The target is a GTP pyrophosphokinase from Bacteroidota, or possibly one domain of it. The binding site is mostly helical, with a hydrophobic patch bordered by charged and polar side chains.

Target sequence: MSTLSIDEKARLYASEKHKAVNHYYDQYPYVFHLQMVVSAAEKFIHLIPEKDRQNVLAGCWVHDVIEDARETYNDVKKALNKDIAELAYALTNNKGRTRQERAGKQYYVGIRNTPYAAFIKLCDRIANVTHSKNTGSRMLKVYRKENPAFVEKLYDEKYVEVIQYLEKLVKE

The starting binder is a 66-residue minibinder with three helices: MDPARERRARLRRRGLRILRDLAREGYSREEIDEIVEEFLRPISPSDPELAAAFREAYAPFARERR

Predicted complex (target, then binder):
Amino acid sequence: MSTLSIDEKARLYASEKHKAVNHYYDQYPYVFHLQMVVSAAEKFIHLIPEKDRQNVLAGCWVHDVIEDARETYNDVKKALNKDIAELAYALTNNKGRTRQERAGKQYYVGIRNTPYAAFIKLCDRIANVTHSKNTGSRMLKVYRKENPAFVEKLYDEKYVEVIQYLEKLVKE
Amino acid sequence: MDPARERRARLRRRGLRILRDLAREGYSREEIDEIVEEFLRPISPSDPELAAAFREAYAPFARERR
Repeated sequence: MSTLSIDEKARLYASEKHKAVNHYYDQYPYVFHLQMVVSAAEKFIHLIPEKDRQNVLAGCWVHDVIEDARETYNDVKKALNKDIAELAYALTNNKGRTRQERAGKQYYVGIRNTPYAAFIKLCDRIANVTHSKNTGSRMLKVYRKENPAFVEKLYDEKYVEVIQYLEKLVKE
Repeated sequence: MDPARERRARLRRRGLRILRDLAREGYSREEIDEIVEEFLRPISPSDPELAAAFREAYAPFARERR
């Protein structure tokens, strides 16, 4: 039945759900943005214990399905597994009831308290910064200004290599 | 197979699956051509292996649709 790895199942699931709600990244199907996030993660996958790599890659594919594709924690858990659902939930910026909760420290606390969520968030930012540089987007200036606070909130000594790469990338 | 060739082969297979999924979702050949070119052009300097893998996936995909 399913001989696909969990990260391939996650790719199919995420691609389908973003398509179903017509969620695009600029003019592209959202799966292409997710491919860029996964490519960033694959560059640094040696930082992740081998037993967890498929779940982390799956987390990259699904990191926005709750925020942007009308999925719930339980939808992700049923489609994939609990660990991947925890990642998608931690990475959802709109889980607070108020604007202050969504913009505040609770989002980053949730990320730091969920194994590997900070790694995925860093890879997502790398993908977005790369796209902004490649297309000349005004968002590059925003990411550059944000970066000191962003990396401080996500700091983990395991991911210094990723953080250093991102710091270099934004400074262009 | 060395790690670099293995990564390239994996990306090629994934690229082909993504392209097939787009066709199944109703994107026309012309739409997919444009998406692939617009996606690949800016990433070639930053991830040449990814760009090459998707170009390699595109050729068999394009032949399947003829």

All structures here are predicted, and every effect on binding is a computed judgment of the modelled interface, not a measurement.

Initially, the binder's Ile18, Leu22, Ile35, Phe39 and Phe54 gather around the target's Phe32. Binder helix 1 also forms salt bridges with the target's Glu8, Arg11 and Glu42. Each step mutates the running best and is compared with it.

The first step, Glu38Pro in binder helix 2, gives a far poorer predicted binder. The glutamate only grazes the target's Tyr28, yet with proline the model finds no reliable placement for the binder. Proline lacks a backbone NH and may distort the helix. The mutation is dropped.

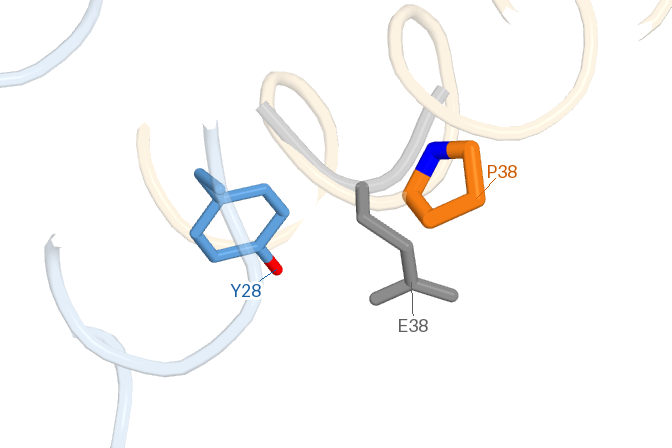
Glu38Pro beside the target's Tyr28, with the old side chain in gray, the new one in orange and target residues in blue. These views use one predicted model apiece and draw its polar contacts as dashes; the discussion ignores those that don't recur across predictions.

With Glu25Gln, in helix 1, the binder is predicted to bind much more tightly. Glutamine keeps the glutamate's packing against the target's Lys19 and adds a hydrogen bond to its Ser15. The amide probably helps because it can donate hydrogen bonds and removes a negative charge near the target's Glu16. This becomes the running best.

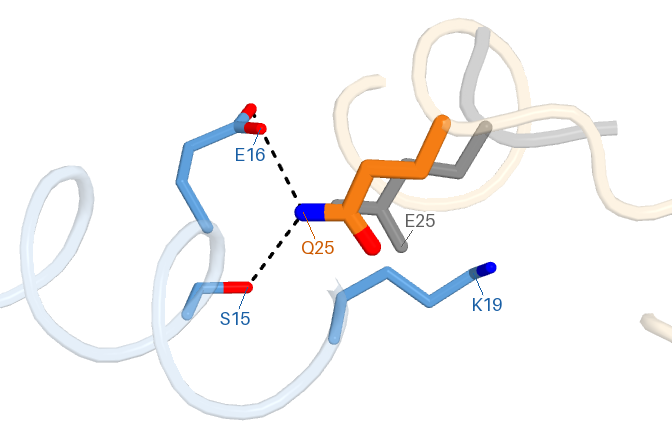
Glu25Gln with the target's Ser15, Glu16 and Lys19.

At the same position, Gln25His sharply reduces predicted binding. No dependable pose emerges, so there are no new contacts to inspect. A rigid ring may be unable to reach the target's Ser15 and Lys19 as the flexible amide does. Glutamine stays.

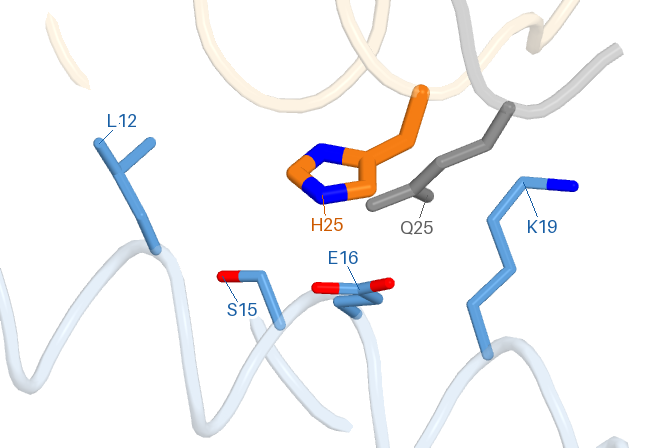
Gln25His with the target's Leu12, Ser15, Glu16 and Lys19.

Tyr27Arg, in the loop after helix 1, makes a much poorer predicted binder. The tyrosine rests on the target's Lys19 and Pro29 and hydrogen-bonds to its Tyr24, whereas the arginine variant cannot be placed with confidence. Losing the ring and putting a positive charge beside that lysine could both hurt. Tyrosine is kept.

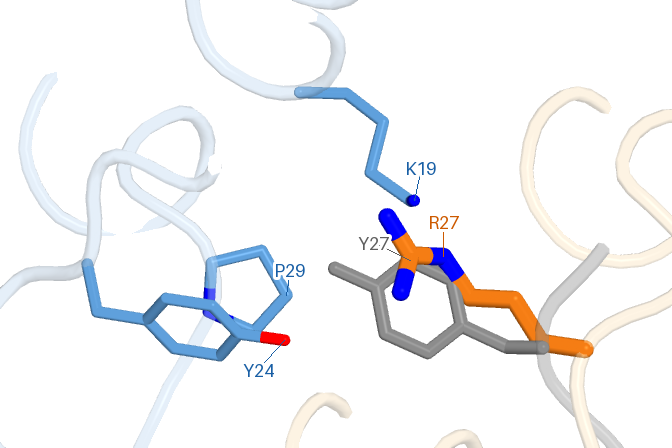
Tyr27Arg, laid onto the earlier design's pose, with the target's Lys19, Tyr24 and Pro29.

The Ile18Asn variant is predicted to bind far more weakly, and its pose is uncertain. This helix 1 isoleucine lies against the target's Val31 and Phe32, greasy neighbors that would offer a polar amide little in return for shedding water. Isoleucine remains.

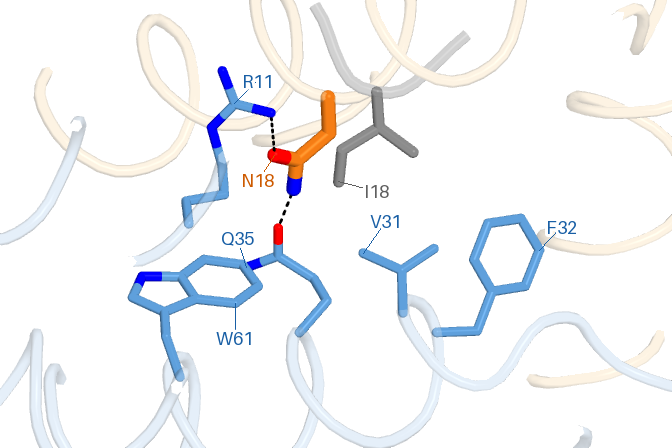
Ile18Asn with the target's Arg11, Val31, Phe32, Gln35 and Trp61.

Ile35Tyr + Phe39Tyr + Pro42Asn, all in helix 2, leaves predicted binding about unchanged. The binder's Tyr35 keeps the isoleucine's contacts with the target's Pro29 and Phe32 and spreads along the neighboring loop, hydrogen-bonding to Tyr24 there. Binder Tyr39 adds a hydrogen bond to the target's Gln35, and binder Asn42 makes a backbone hydrogen bond with the target's Asn134. Losses elsewhere, including binder Ile18's contact with the target's Phe32, may offset these gains. The set is not adopted.

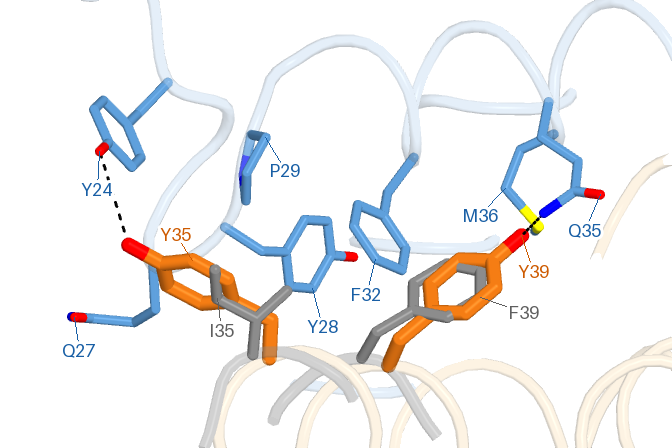
Ile35Tyr and Phe39Tyr with the target's Tyr24, Tyr28, Pro29, Phe32 and Gln35.

Leu50His, in helix 3, yields a better predicted binder. Leucine packs against the target's Met36, while histidine only brushes Gln35, Met36 and Ser39 on that helix. Such light contact does not explain the gain, although the binder's Ile18 and Phe39 now also meet the target's Gln35. The histidine joins the running best.

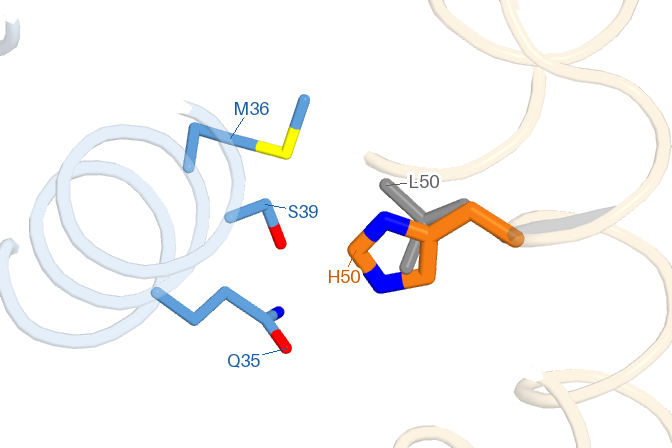
Leu50His with the target's Gln35, Met36 and Ser39.

Ile35Tyr on its own makes no clear difference to predicted binding. The ring again reaches beyond the target's Pro29 and Phe32 to hydrogen-bond with its Tyr24, and binder Ile18 again loses the target's Phe32. A wider footprint need not mean a better interface, and the running best stands.

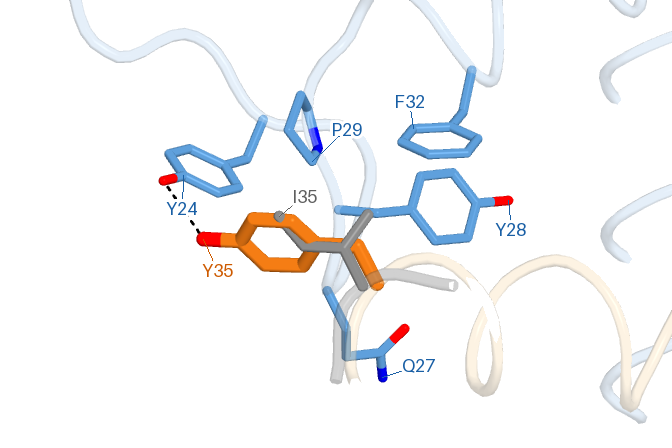
Ile35Tyr with the target's Tyr24, Gln27, Tyr28, Pro29 and Phe32.

After Arg10Tyr in helix 1, the design is predicted to bind more weakly. Tyrosine still packs against the target's Glu42, but the salt bridge becomes a hydrogen bond, probably a poorer match for a carboxylate. Arginine is retained.

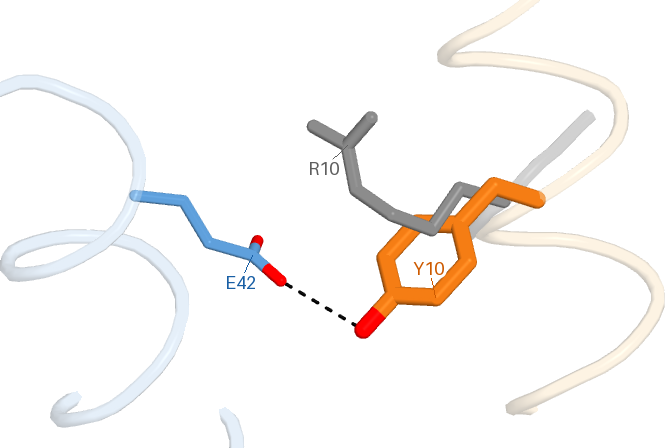
Arg10Tyr with the target's Glu42.

Predicted binding falls steeply with Arg10Gln + Arg24Leu + Glu38Arg. Binder Gln10 likewise trades the salt bridge to the target's Glu42 for a hydrogen bond. Binder Leu24 makes no lasting contact where arginine skimmed the target's Leu12, and binder Arg38 adds a hydrogen bond to the backbone of the target's Gln27. The binder's Gln25 also loses a hydrogen bond it had been making to the target's Glu16. The blame cannot be assigned to any one mutation, and all are discarded.

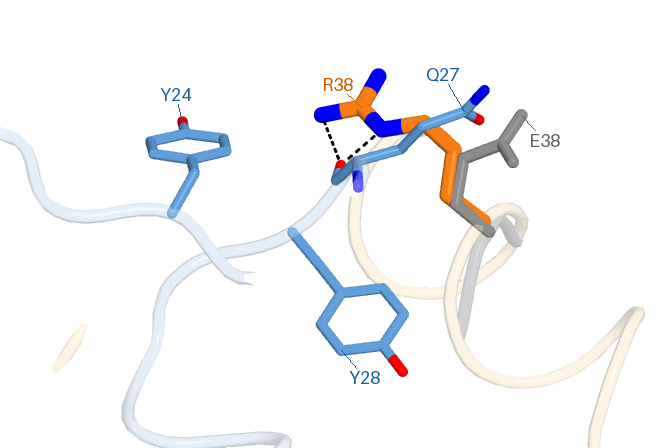
Glu38Arg with the target's Tyr24, Gln27 and Tyr28.

Asp21Leu produces a far poorer predicted binder, with no trustworthy pose. The helix 1 aspartate forms a salt bridge with the target's Arg11, and leucine would presumably leave that charge without its partner. Aspartate stays.

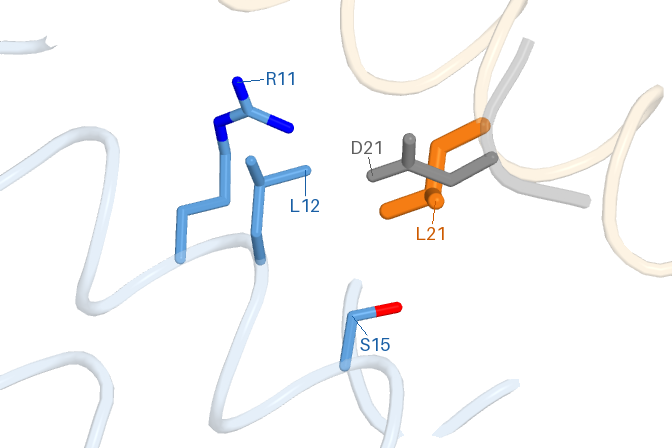
Asp21Leu with the target's Arg11, Leu12 and Ser15.

Ile35Tyr + Pro42Asn + Arg65Gln improves predicted binding, and the pose shifts. The binder's Tyr35 now packs on the target's Pro29, Val31 and Phe32, hydrogen-bonding to the backbone of the latter two and to the target's Gln35. Where proline touched the target's Asn134 and Thr135, asparagine lies against Met36, Thr130 and Asn134 and hydrogen-bonds to the backbone of His131. Binder position 65, in helix 3, makes no steady contact before or after. Since Ile35Tyr alone was neutral, the gain may depend on the combination and its new pose. All three mutations are carried forward.

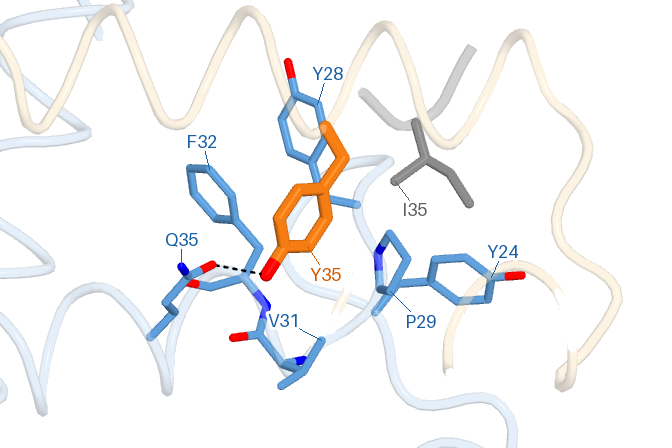
Ile35Tyr with the target's Tyr24, Pro29, Val31, Phe32 and Gln35.

The Arg14Tyr + Gln25Met + Glu38Ile variant is predicted to bind much more weakly. In helix 1, Tyr14 gives up the arginine's salt bridge to the target's Glu42 and its packing on Trp61, and hydrogen-bonds to the target's Asp7 instead. Binder Met25 still packs but loses the hydrogen bonds to the target's Ser15 and Glu16. Binder Ile38 keeps the target's Tyr28 and Phe32 but loses the glutamate's hydrogen bond to His131. None is kept.

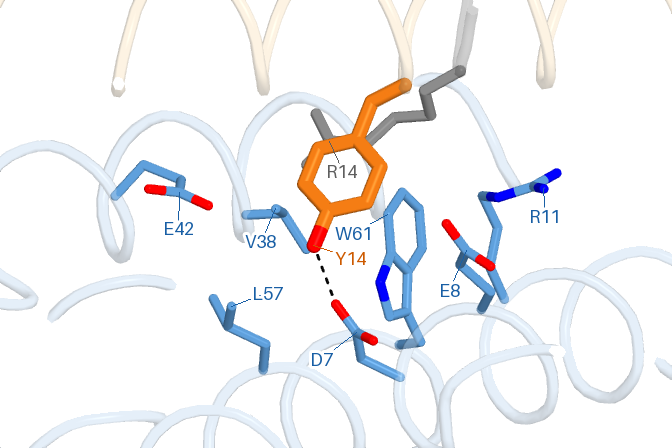
Arg14Tyr with the target's Asp7, Glu8, Val38, Glu42 and Trp61.

With Arg14Tyr alone, predicted binding is essentially unchanged. The ring hydrogen-bonds to the target's Asp7 and packs against its Glu8, Val38 and Trp61, which may compensate for the lost salt bridge. This suggests that the previous drop involves the nonpolar replacements at binder positions 25 and 38, singly or together. The running best keeps its arginine.

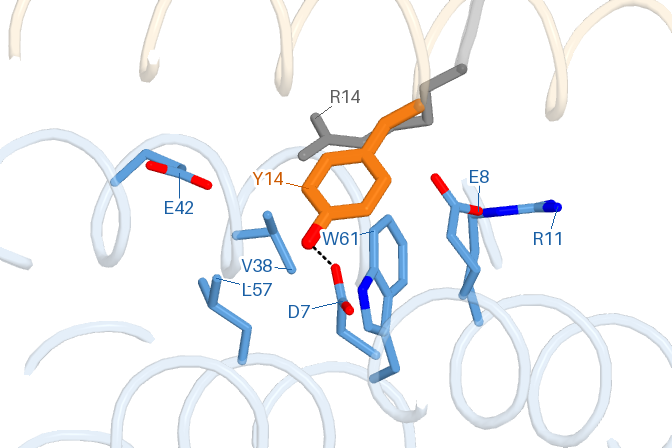
Arg14Tyr with the target's Asp7, Glu8, Val38, Glu42 and Trp61.

Arg10His + Glu38Gln + Asn42Asp is neither a better nor a poorer predicted binder. Binder His10 loses the salt bridge and scarcely reaches the target's Glu42. Binder Gln38 moves its hydrogen bond from the target's His131 to Tyr28, while binder Asp42 hydrogen-bonds to the target's His131 and Asn134. Gains and losses may cancel, and the set is left behind.

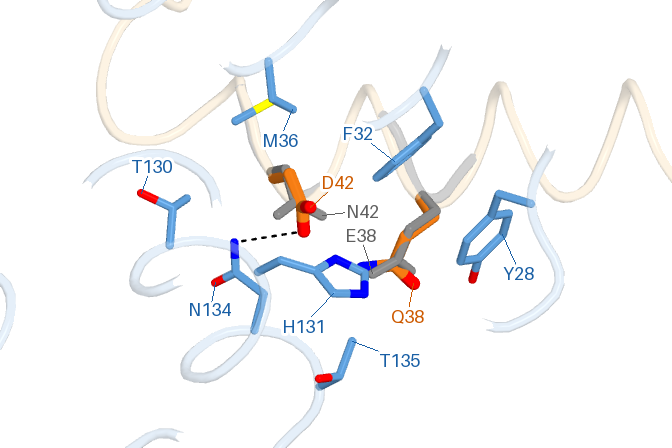
Asn42Asp and Glu38Gln with the target's Tyr28, Phe32, Met36, His131 and Asn134.

Asn42Tyr also leaves predicted binding much the same. The ring packs on the target's Met36, Thr130 and His131 without the asparagine's hydrogen bond, so packing can apparently substitute here. Asparagine stays.

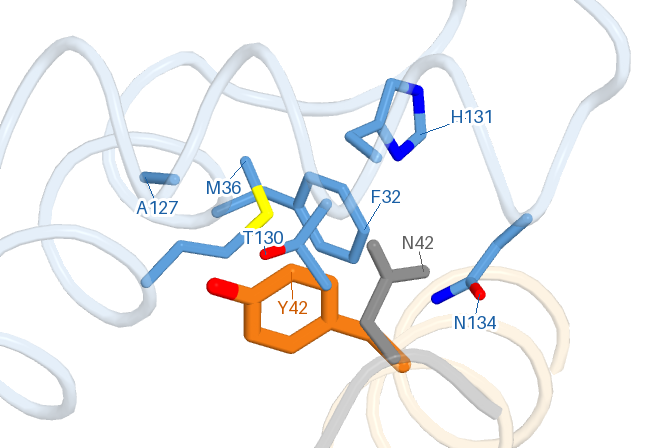
Asn42Tyr with the target's Met36, Thr130, His131 and Asn134.

The best design overall carries Glu25Gln + Ile35Tyr + Pro42Asn + Leu50His + Arg65Gln. It is a far better predicted binder than the start, with a confidently modelled interface in which its His50 hydrogen-bonds to the target's Ser39.

Final sequence: MDPARERRARLRRRGLRILRDLARQGYSREEIDEYVEEFLRNISPSDPEHAAAFREAYAPFAREQR

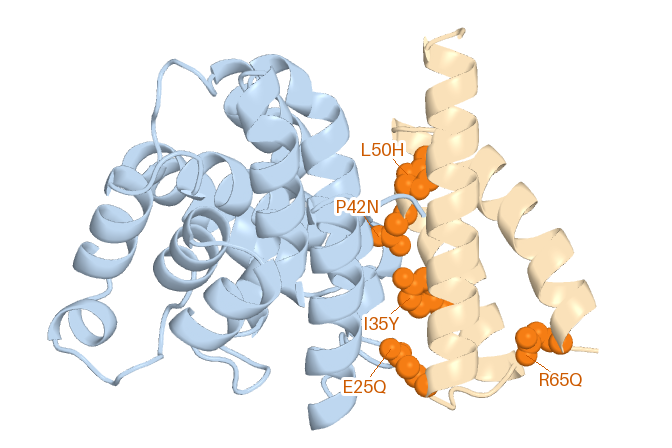
The final complex, with the target in pale blue, the binder in pale orange and side chains that differ from the start as orange spheres.

Against this target, the predictions favor hydrophobic and aromatic side chains over the patch from the target's Pro29 to Met36, supplied by the binder's Ile18, Leu22, Tyr27, Tyr35 and Phe39. Around that patch they favor matched polar groups. The clearest is glutamine at binder position 25, facing the target's Ser15, Glu16 and Lys19. Binder Asp21 pairs with the target's Arg11, and binder Arg10 with its Glu42, though histidine at 10 is tolerated alongside other changes. Histidine is preferred to leucine at binder position 50.

Binder position 14 accepts arginine or tyrosine, and position 42 asparagine or tyrosine, while position 38 appears to suit glutamate or glutamine. The predictions argue against proline at binder position 38, asparagine at 18, leucine at 21, histidine at 25, arginine at 27 and tyrosine at 10.